Side-chain substitutions in a minibinder against a thioesterase domain-containing protein

The target is a bacterial thioesterase domain-containing protein.

Target sequence: MTTTFDVAALPFAALMGVEVTHAAPDRVEGRMVVRPDLCTAGGILHGGAAMALADSLGAVGAFLGTPAGMRTTTLESKTNFIGGARAGTTVSAVATPLHAGRRSSVWTTRIEGEGGRLVAVVTQTQMTVEA

Starting binder sequence: SEELERARREIRRALERLERLAAELPDDHPEIRRMKEIIRVIKRLFDEGEPGNLYEMLLEVNALKILARAEGNEAILRVAEEMARALRAAMKAQ

Predicted complex (target, then binder):
Amino acid sequence: MTTTFDVAALPFAALMGVEVTHAAPDRVEGRMVVRPDLCTAGGILHGGAAMALADSLGAVGAFLGTPAGMRTTTLESKTNFIGGARAGTTVSAVATPLHAGRRSSVWTTRIEGEGGRLVAVVTQTQMTVEA
Amino acid sequence: SEELERARREIRRALERLERLAAELPDDHPEIRRMKEIIRVIKRLFDEGEPGNLYEMLLEVNALKILARAEGNEAILRVAEEMARALRAAMKAQ
Repeated sequence: MTTTFDVAALPFAALMGVEVTHAAPDRVEGRMVVRPDLCTAGGILHGGAAMALADSLGAVGAFLGTPAGMRTTTLESKTNFIGGARAGTTVSAVATPLHAGRRSSVWTTRIEGEGGRLVAVVTQTQMTVEA
Repeated sequence: SEELERARREIRRALERLERLAAELPDDHPEIRRMKEIIRVIKRLFDEGEPGNLYEMLLEVNALKILARAEGNEAILRVAEEMARALRAAMKAQ
């Protein structure tokens, strides 16, 4: 029953260990183990890693809503860093569209840690471009 | 490399099967038309032969698998899975 997306198609997402557990034009779900090498010196998930997780999921959603043969690119991304996630834990994320047009889409991604604690909220704009 | 050439032969074989399966589908629903267009894009990317095209092809195969599953088309889903494996092998070999 898993609607997985093969992240091998996204080399950086694969490097980070992002797993896409559900992928559709209206919702993308993923997870990532907080490895020590994704953390700050203090053992907390690095903000850049959180941004990469959200960017990956938003890009997947935008791609799935895009005509075959076209691509998407991130125009803008803003992150509010709310809480930490310790090394050894797993974060989960859900990306949903706020706007889905022909030339652009806007995505919000909530990243949560243990107990459903909010780690980050990301809003990003994806532009549709020719391949 | 020999591994890359083997993987590319497997991709071509899977692509030919996808094309035959797609030709059997009626062109009467948007979802079916999208699956056919995806297969045409995969063929174009494969025929161009650029190394970077393997990643883009796998993206399109991901979309095809999602649509094939939603449409209940097991034949296309199975061949798309075979193509995904061959694409990953080609990506490793290049």

All structures and binding effects here are computed estimates that await experimental testing.

1. The first mutant carries L59->F and R88->K. In the starting binder, L59 on helix 3 rests against target F5, A9, L10 and F63, while R88 on helix 4 forms a salt bridge with target D6 and touches A8. The predicted outcome is a loss of binding, so the starting design remains the incumbent, the best so far. Both new residues keep those partners, but binder E37 leaves target A68 and binder E60 loses its hydrogen bond to the target G69 backbone. The rigid phenyl ring may shift the binder.

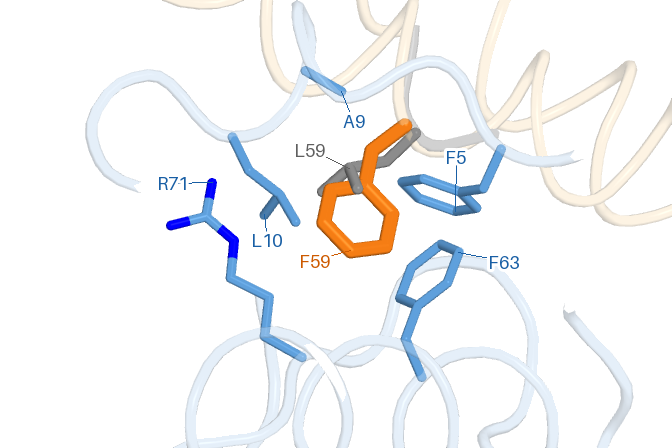
L59->F near target F5, A9, L10 and F63, with the old side chain gray, the new one orange and target residues blue. Throughout, dashed lines are the polar contacts of just the one model drawn; a bond that most other predictions lack is treated as absent in the text.

2. The binder is altered by R34->M and A63->I. R34 on helix 2 hydrogen-bonds to the backbone of target L64 and T66, and A63 on helix 3 grazes target F63 and L64. The predicted grip is greatly loosened. No reliable bound arrangement emerges, so the cause is uncertain: methionine cannot donate arginine's hydrogen bonds, and isoleucine may crowd the target.

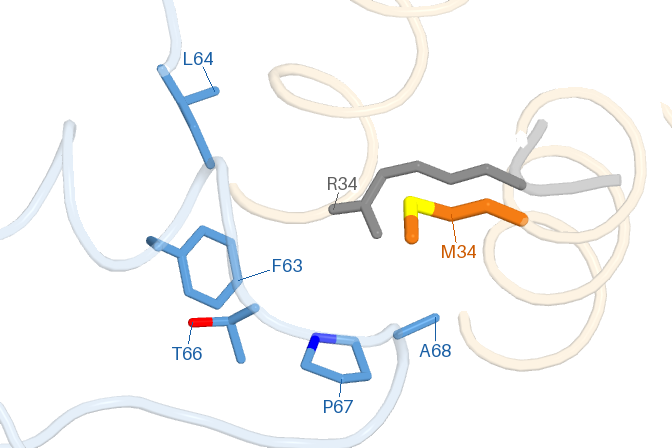
R34->M near target L64, T66, P67 and A68.

3. Y55->I and L58->Y change helix 3, where Y55 lies against target A9 and P11, and L58 against target A8 and A9. For this mutant, the computed strength of binding shrinks sharply. The binder cannot be placed with confidence. Perhaps isoleucine covers the proline less well than a flat ring does, or tyrosine is too large to sit over the alanines.

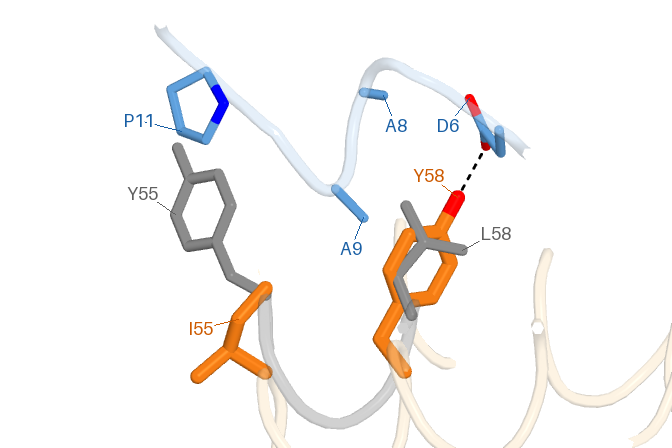
Y55->I and L58->Y near target D6, A8, A9 and P11.

4. R34->K replaces the donor to the target L64 and T66 backbone, and E60->W replaces a helix 3 residue that touches target F63 and hydrogen-bonds to the G69 backbone. In simulations of the complex, this mutant is predicted to bind more favorably than the incumbent, and both substitutions are carried forward. K34 preserves the backbone bonds, while W60 spreads across target F63, A68 and G69. Binder A63 now meets target F63, and binder E37 draws back from target A68. The broad indole probably repays the lost hydrogen bond by covering more surface, although its effect is not separated from lysine's.

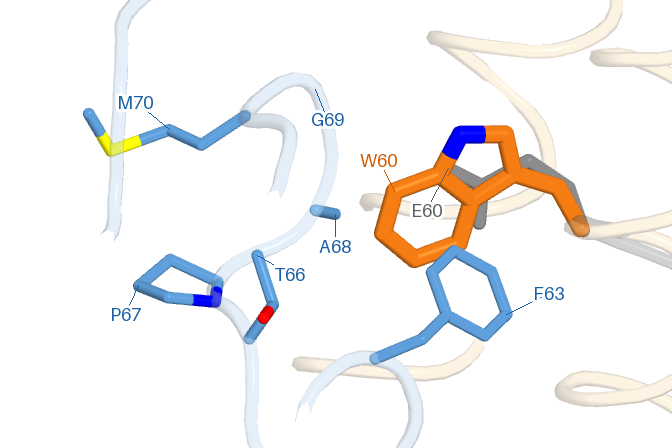
E60->W near target F63, A68, G69 and M70.

5. Next come R44->Y and N62->K. R44 on helix 2 only brushes target G69, whereas N62 on helix 3 fits against target F5 and D6 and hydrogen-bonds to the D6 backbone. The predicted outcome is a large loss of binding. There is no dependable complex to inspect, but lysine may be too long for a site so close to the target backbone.

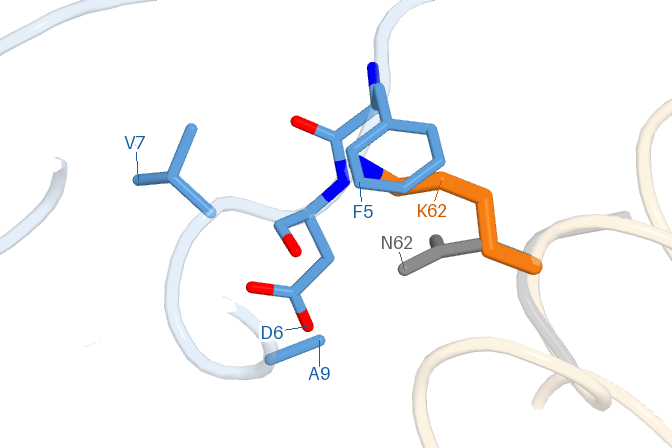
N62->K, laid onto the earlier design's pose, near target F5, D6, V7 and A9.

6. The binder is altered by L59->M and N62->S. L59 contacts target F5, A9, L10 and F63, and N62 contacts target F5 and D6, bonding to the latter's backbone. The modelled grip is tightened, and this mutant becomes the incumbent. M59 retains target F5, A9 and F63, and S62 keeps F5 and the backbone bond. Binder L58 now reaches target D6, while binder A63 eases away from target F63. A flexible methionine and a smaller polar residue may together let helix 3 settle more comfortably.

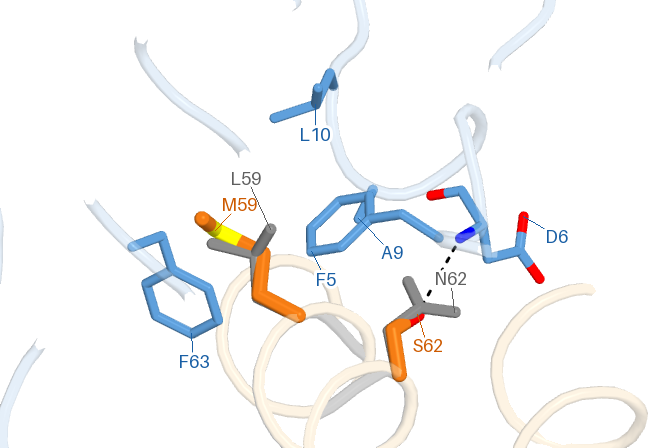
L59->M and N62->S near target F5, D6, A9, L10 and F63.

7. K34->Y replaces the lysine bonded to the target L64 and T66 backbone, and A84->Y enlarges a helix 4 residue that scarcely reaches target D6. The predicted strength of binding falls steeply. Y34 keeps the T66 bond and touches target P67 and A68, and Y84 hydrogen-bonds to D6. However, the L64 bond disappears, as do binder S62's bond and L58's contact with target D6, and binder M91's contact with target A8. The added rings seem to make their contacts at the expense of better ones.

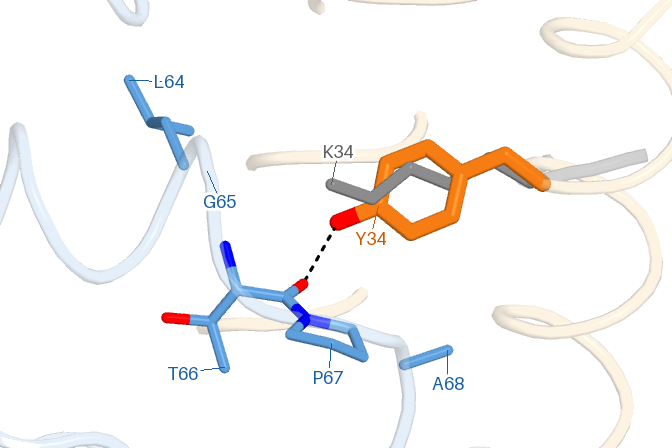
K34->Y near target L64, T66, P67 and A68.

8. L58->Y and M59->Y change neighbors in helix 3. L58 touches target D6, A8 and A9, and M59 touches target F5, A9 and F63. In simulations, this mutant is predicted to bind far less favorably than the incumbent. It finds no convincing placement. Both mutants containing Y58 behave this way, which suggests crowding, though neither tests that substitution alone.

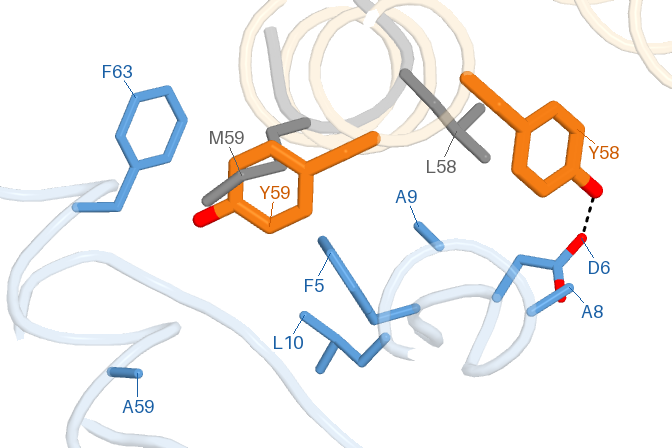
L58->Y and M59->Y near target F5, D6, A8, A9 and F63.

9. This mutant combines E37->R and R69->E. E37 on helix 2 skims target A68, and R69 on helix 3 touches and hydrogen-bonds to target T3. The predicted outcome is no real change in binding, and the incumbent stays. R37 remains marginal, while E69 touches target T2 and T3 and bonds to the side chain and backbone of T3. Threonine is uncharged and can donate or accept a hydrogen bond, which may explain why either charge serves.

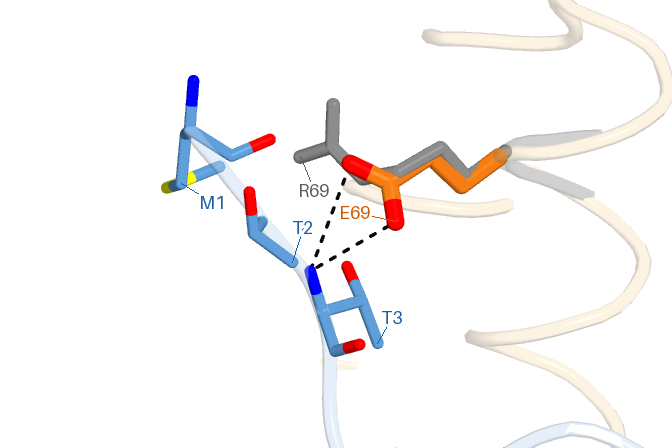
R69->E near target M1, T2 and T3.

10. The binder is altered by I66->N and R88->K. I66 on helix 3 nestles against target A23 and L64, and R88 pairs with target D6 and touches A8. The computed grip is loosened. K88 keeps the salt bridge, but N66 abandons its nonpolar partners for target T3, and binder W60 loses target G69. Lost hydrophobic packing is a likely cause, although K88 has now appeared in two mutants predicted to be weaker and may contribute.

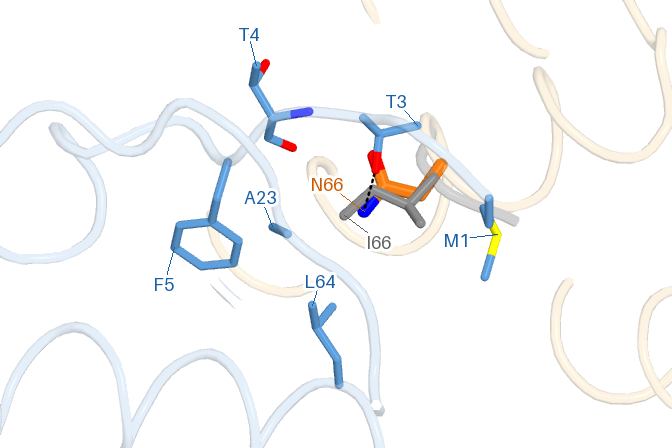
I66->N near target T3, F5, A23 and L64.

11. K34->L removes the amine bonded to the target L64 and T66 backbone, and Y55->R removes the ring lying on target A9 and P11. The expected strength of binding shrinks greatly. L34 finds no lasting partner. R55 keeps P11 and bonds to the target A8 backbone, but loses A9. That new bond apparently cannot make up for what the two positions surrender.

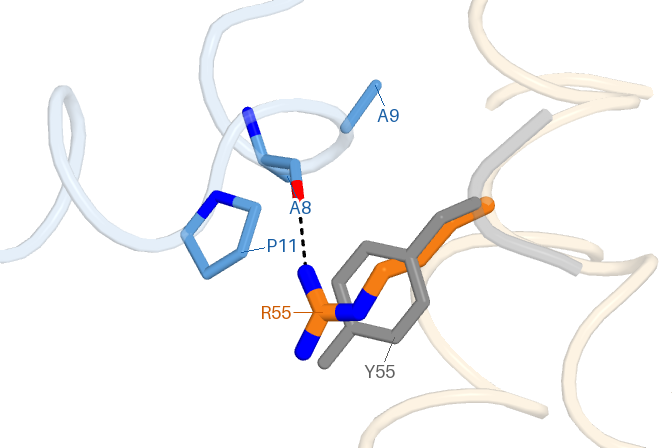
Y55->R near target A8, A9 and P11.

12. K34->R restores the original residue where lysine bonds to the target L64 and T66 backbone, and A63->R lengthens a side chain that lightly meets target F63 and L64. From simulations of the complex, this mutant is expected to bind less favorably than the incumbent. R63 bonds to the backbone of target F63, L64 and T66, while R34 has no stable contact. Binder W60 loses target G69, and binder I66 loses target A23 and L64. The arginines probably compete for one site, with R63 disturbing the nearby packing.

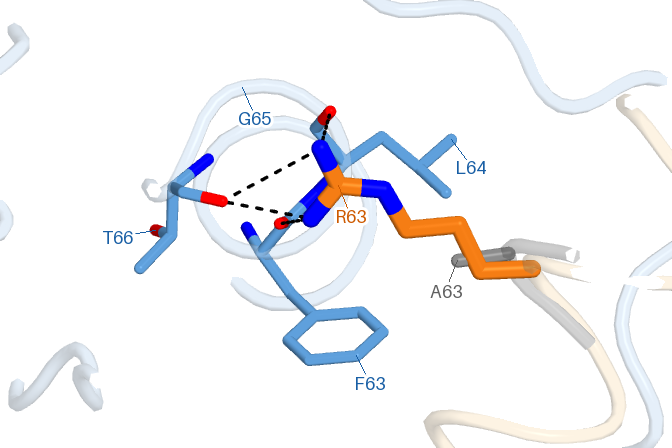
A63->R near target F63, L64, G65 and T66.

13. E37->N and R69->L revisit the residue that skims target A68 and the one that hydrogen-bonds to target T3. The computed outcome is essentially unchanged binding, and the incumbent is retained. N37 still hardly reaches A68, and L69 makes no persistent contact. The bond to T3 therefore seems to contribute little.

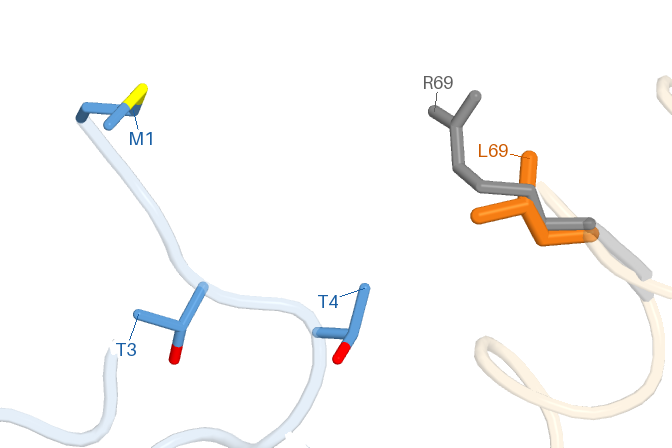
R69->L near target M1, T3 and T4.

14. The binder is altered by M59->V and W60->L. M59 sits against target F5, A9 and F63, and W60 covers target F63, A68 and G69. The predicted grip is much looser. V59 keeps the same partners, but L60 reaches only F63. Binder V41 also loses target A68 and G69, although binder E37 regains A68. The smaller side chains probably leave this target loop poorly covered, and valine is also less suited to a helix.

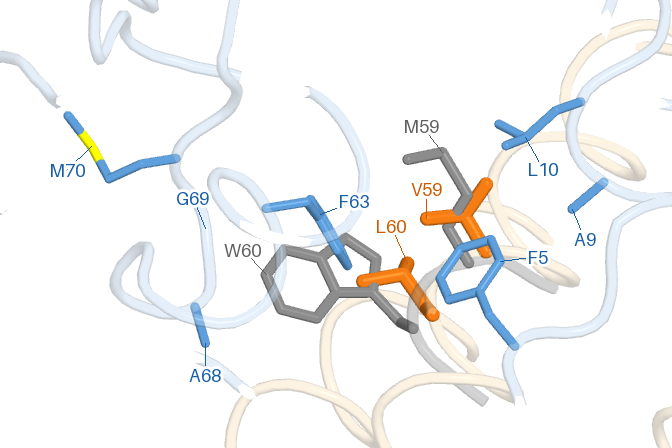
M59->V and W60->L near target F5, A9, F63, A68 and G69.

15. L58->I changes the branching of a residue touching target D6, A8 and A9, and E81->K reverses a helix 4 charge just within reach of target T3. The modelled strength of binding shrinks. I58 and binder M91 both lose target A8, and K81 has no regular partner. Binder R69 no longer packs against target T3, while binder I66 gains target T4. Leucine's shape may be what keeps the binder seated over A8.

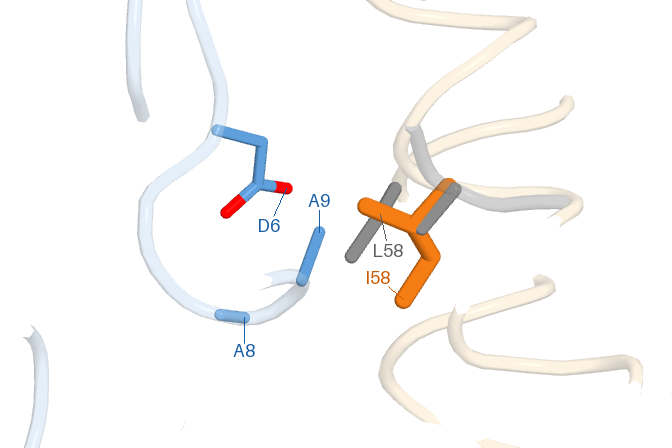
L58->I near target D6, A8 and A9.

16. V41->N replaces a helix 2 residue resting on target A68 and G69, and E56->W replaces the helix 3 glutamate paired with target R71. In simulations, this mutant is predicted to bind less favorably than the incumbent. N41 only grazes the loop, W56 lies against R71 without a salt bridge, and binder W60 loses target G69. Either the missing charge pair or the poorer nonpolar fit could be responsible.

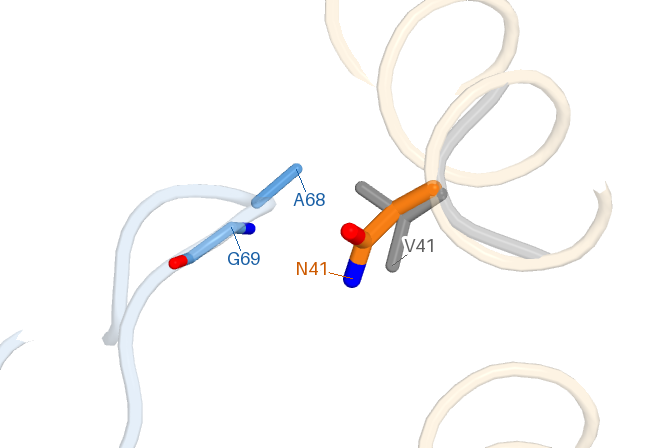
V41->N near target A68 and G69.

17. This mutant carries K34->F and K65->S. K34 bonds to the target L64 and T66 backbone, and K65 on helix 3 makes glancing contact with target T4. The predicted outcome is a loss of binding. F34 touches only target A68, S65 has no settled contact, and binder I66 loses target A23. The phenyl ring's inability to donate hydrogen bonds is a plausible reason.

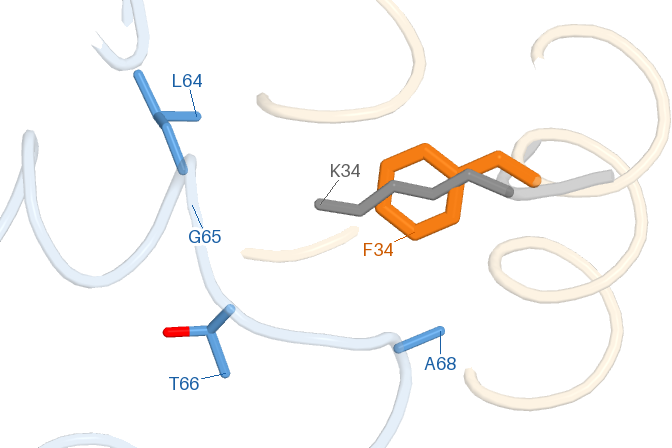
K34->F near target L64, G65, T66 and A68.

The best design is mutant 6, which carries R34->K, L59->M, E60->W and N62->S. It is predicted to bind far better than the starting design, and its interface is modelled with confidence.

Final binder sequence: SEELERARREIRRALERLERLAAELPDDHPEIRKMKEIIRVIKRLFDEGEPGNLYEMLMWVSALKILARAEGNEAILRVAEEMARALRAAMKAQ

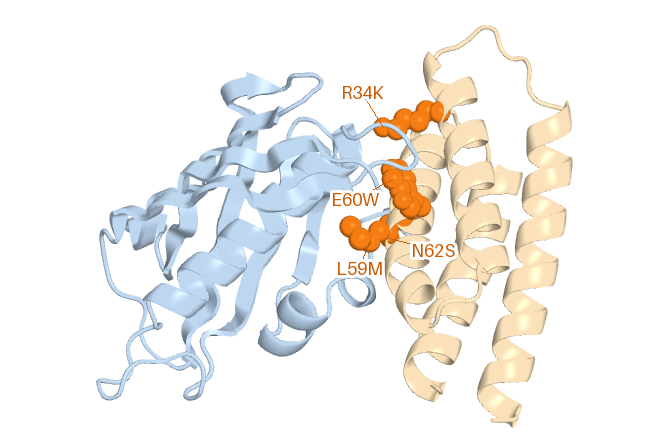
The final complex, with the target pale blue, the binder pale orange and the side chains that differ from the start as orange spheres.

The predictions favor a largely nonpolar face on binder helix 3: an aromatic Y55 on target A9 and P11, leucine at 58 over target A8 and A9, a flexible M59 among target F5, A9 and F63, and a hydrophobic I66 against target A23 and L64. A broad W60, helped by V41 from helix 2, covers the target loop at A68 and G69, and M91 from helix 4 adds packing on target A8.

Around this face, they favor a hydrogen-bond donor such as lysine at binder position 34 for the target L64 and T66 backbone, a small polar residue at 62 for the target D6 backbone, and salt bridges from binder E56 to target R71 and from binder R88 to target D6. Binder positions 37 and 69 appear tolerant.

They disfavor nonpolar or aromatic residues at binder position 34, loss of the ring at 55, tyrosine or isoleucine at 58, rings at 59, bulk at 62 or 63, and asparagine at 41 or 66. Because the substitutions come in pairs, each preference is an inference. Across the mutants, a new hydrogen bond brings no predicted gain when established packing is lost with it.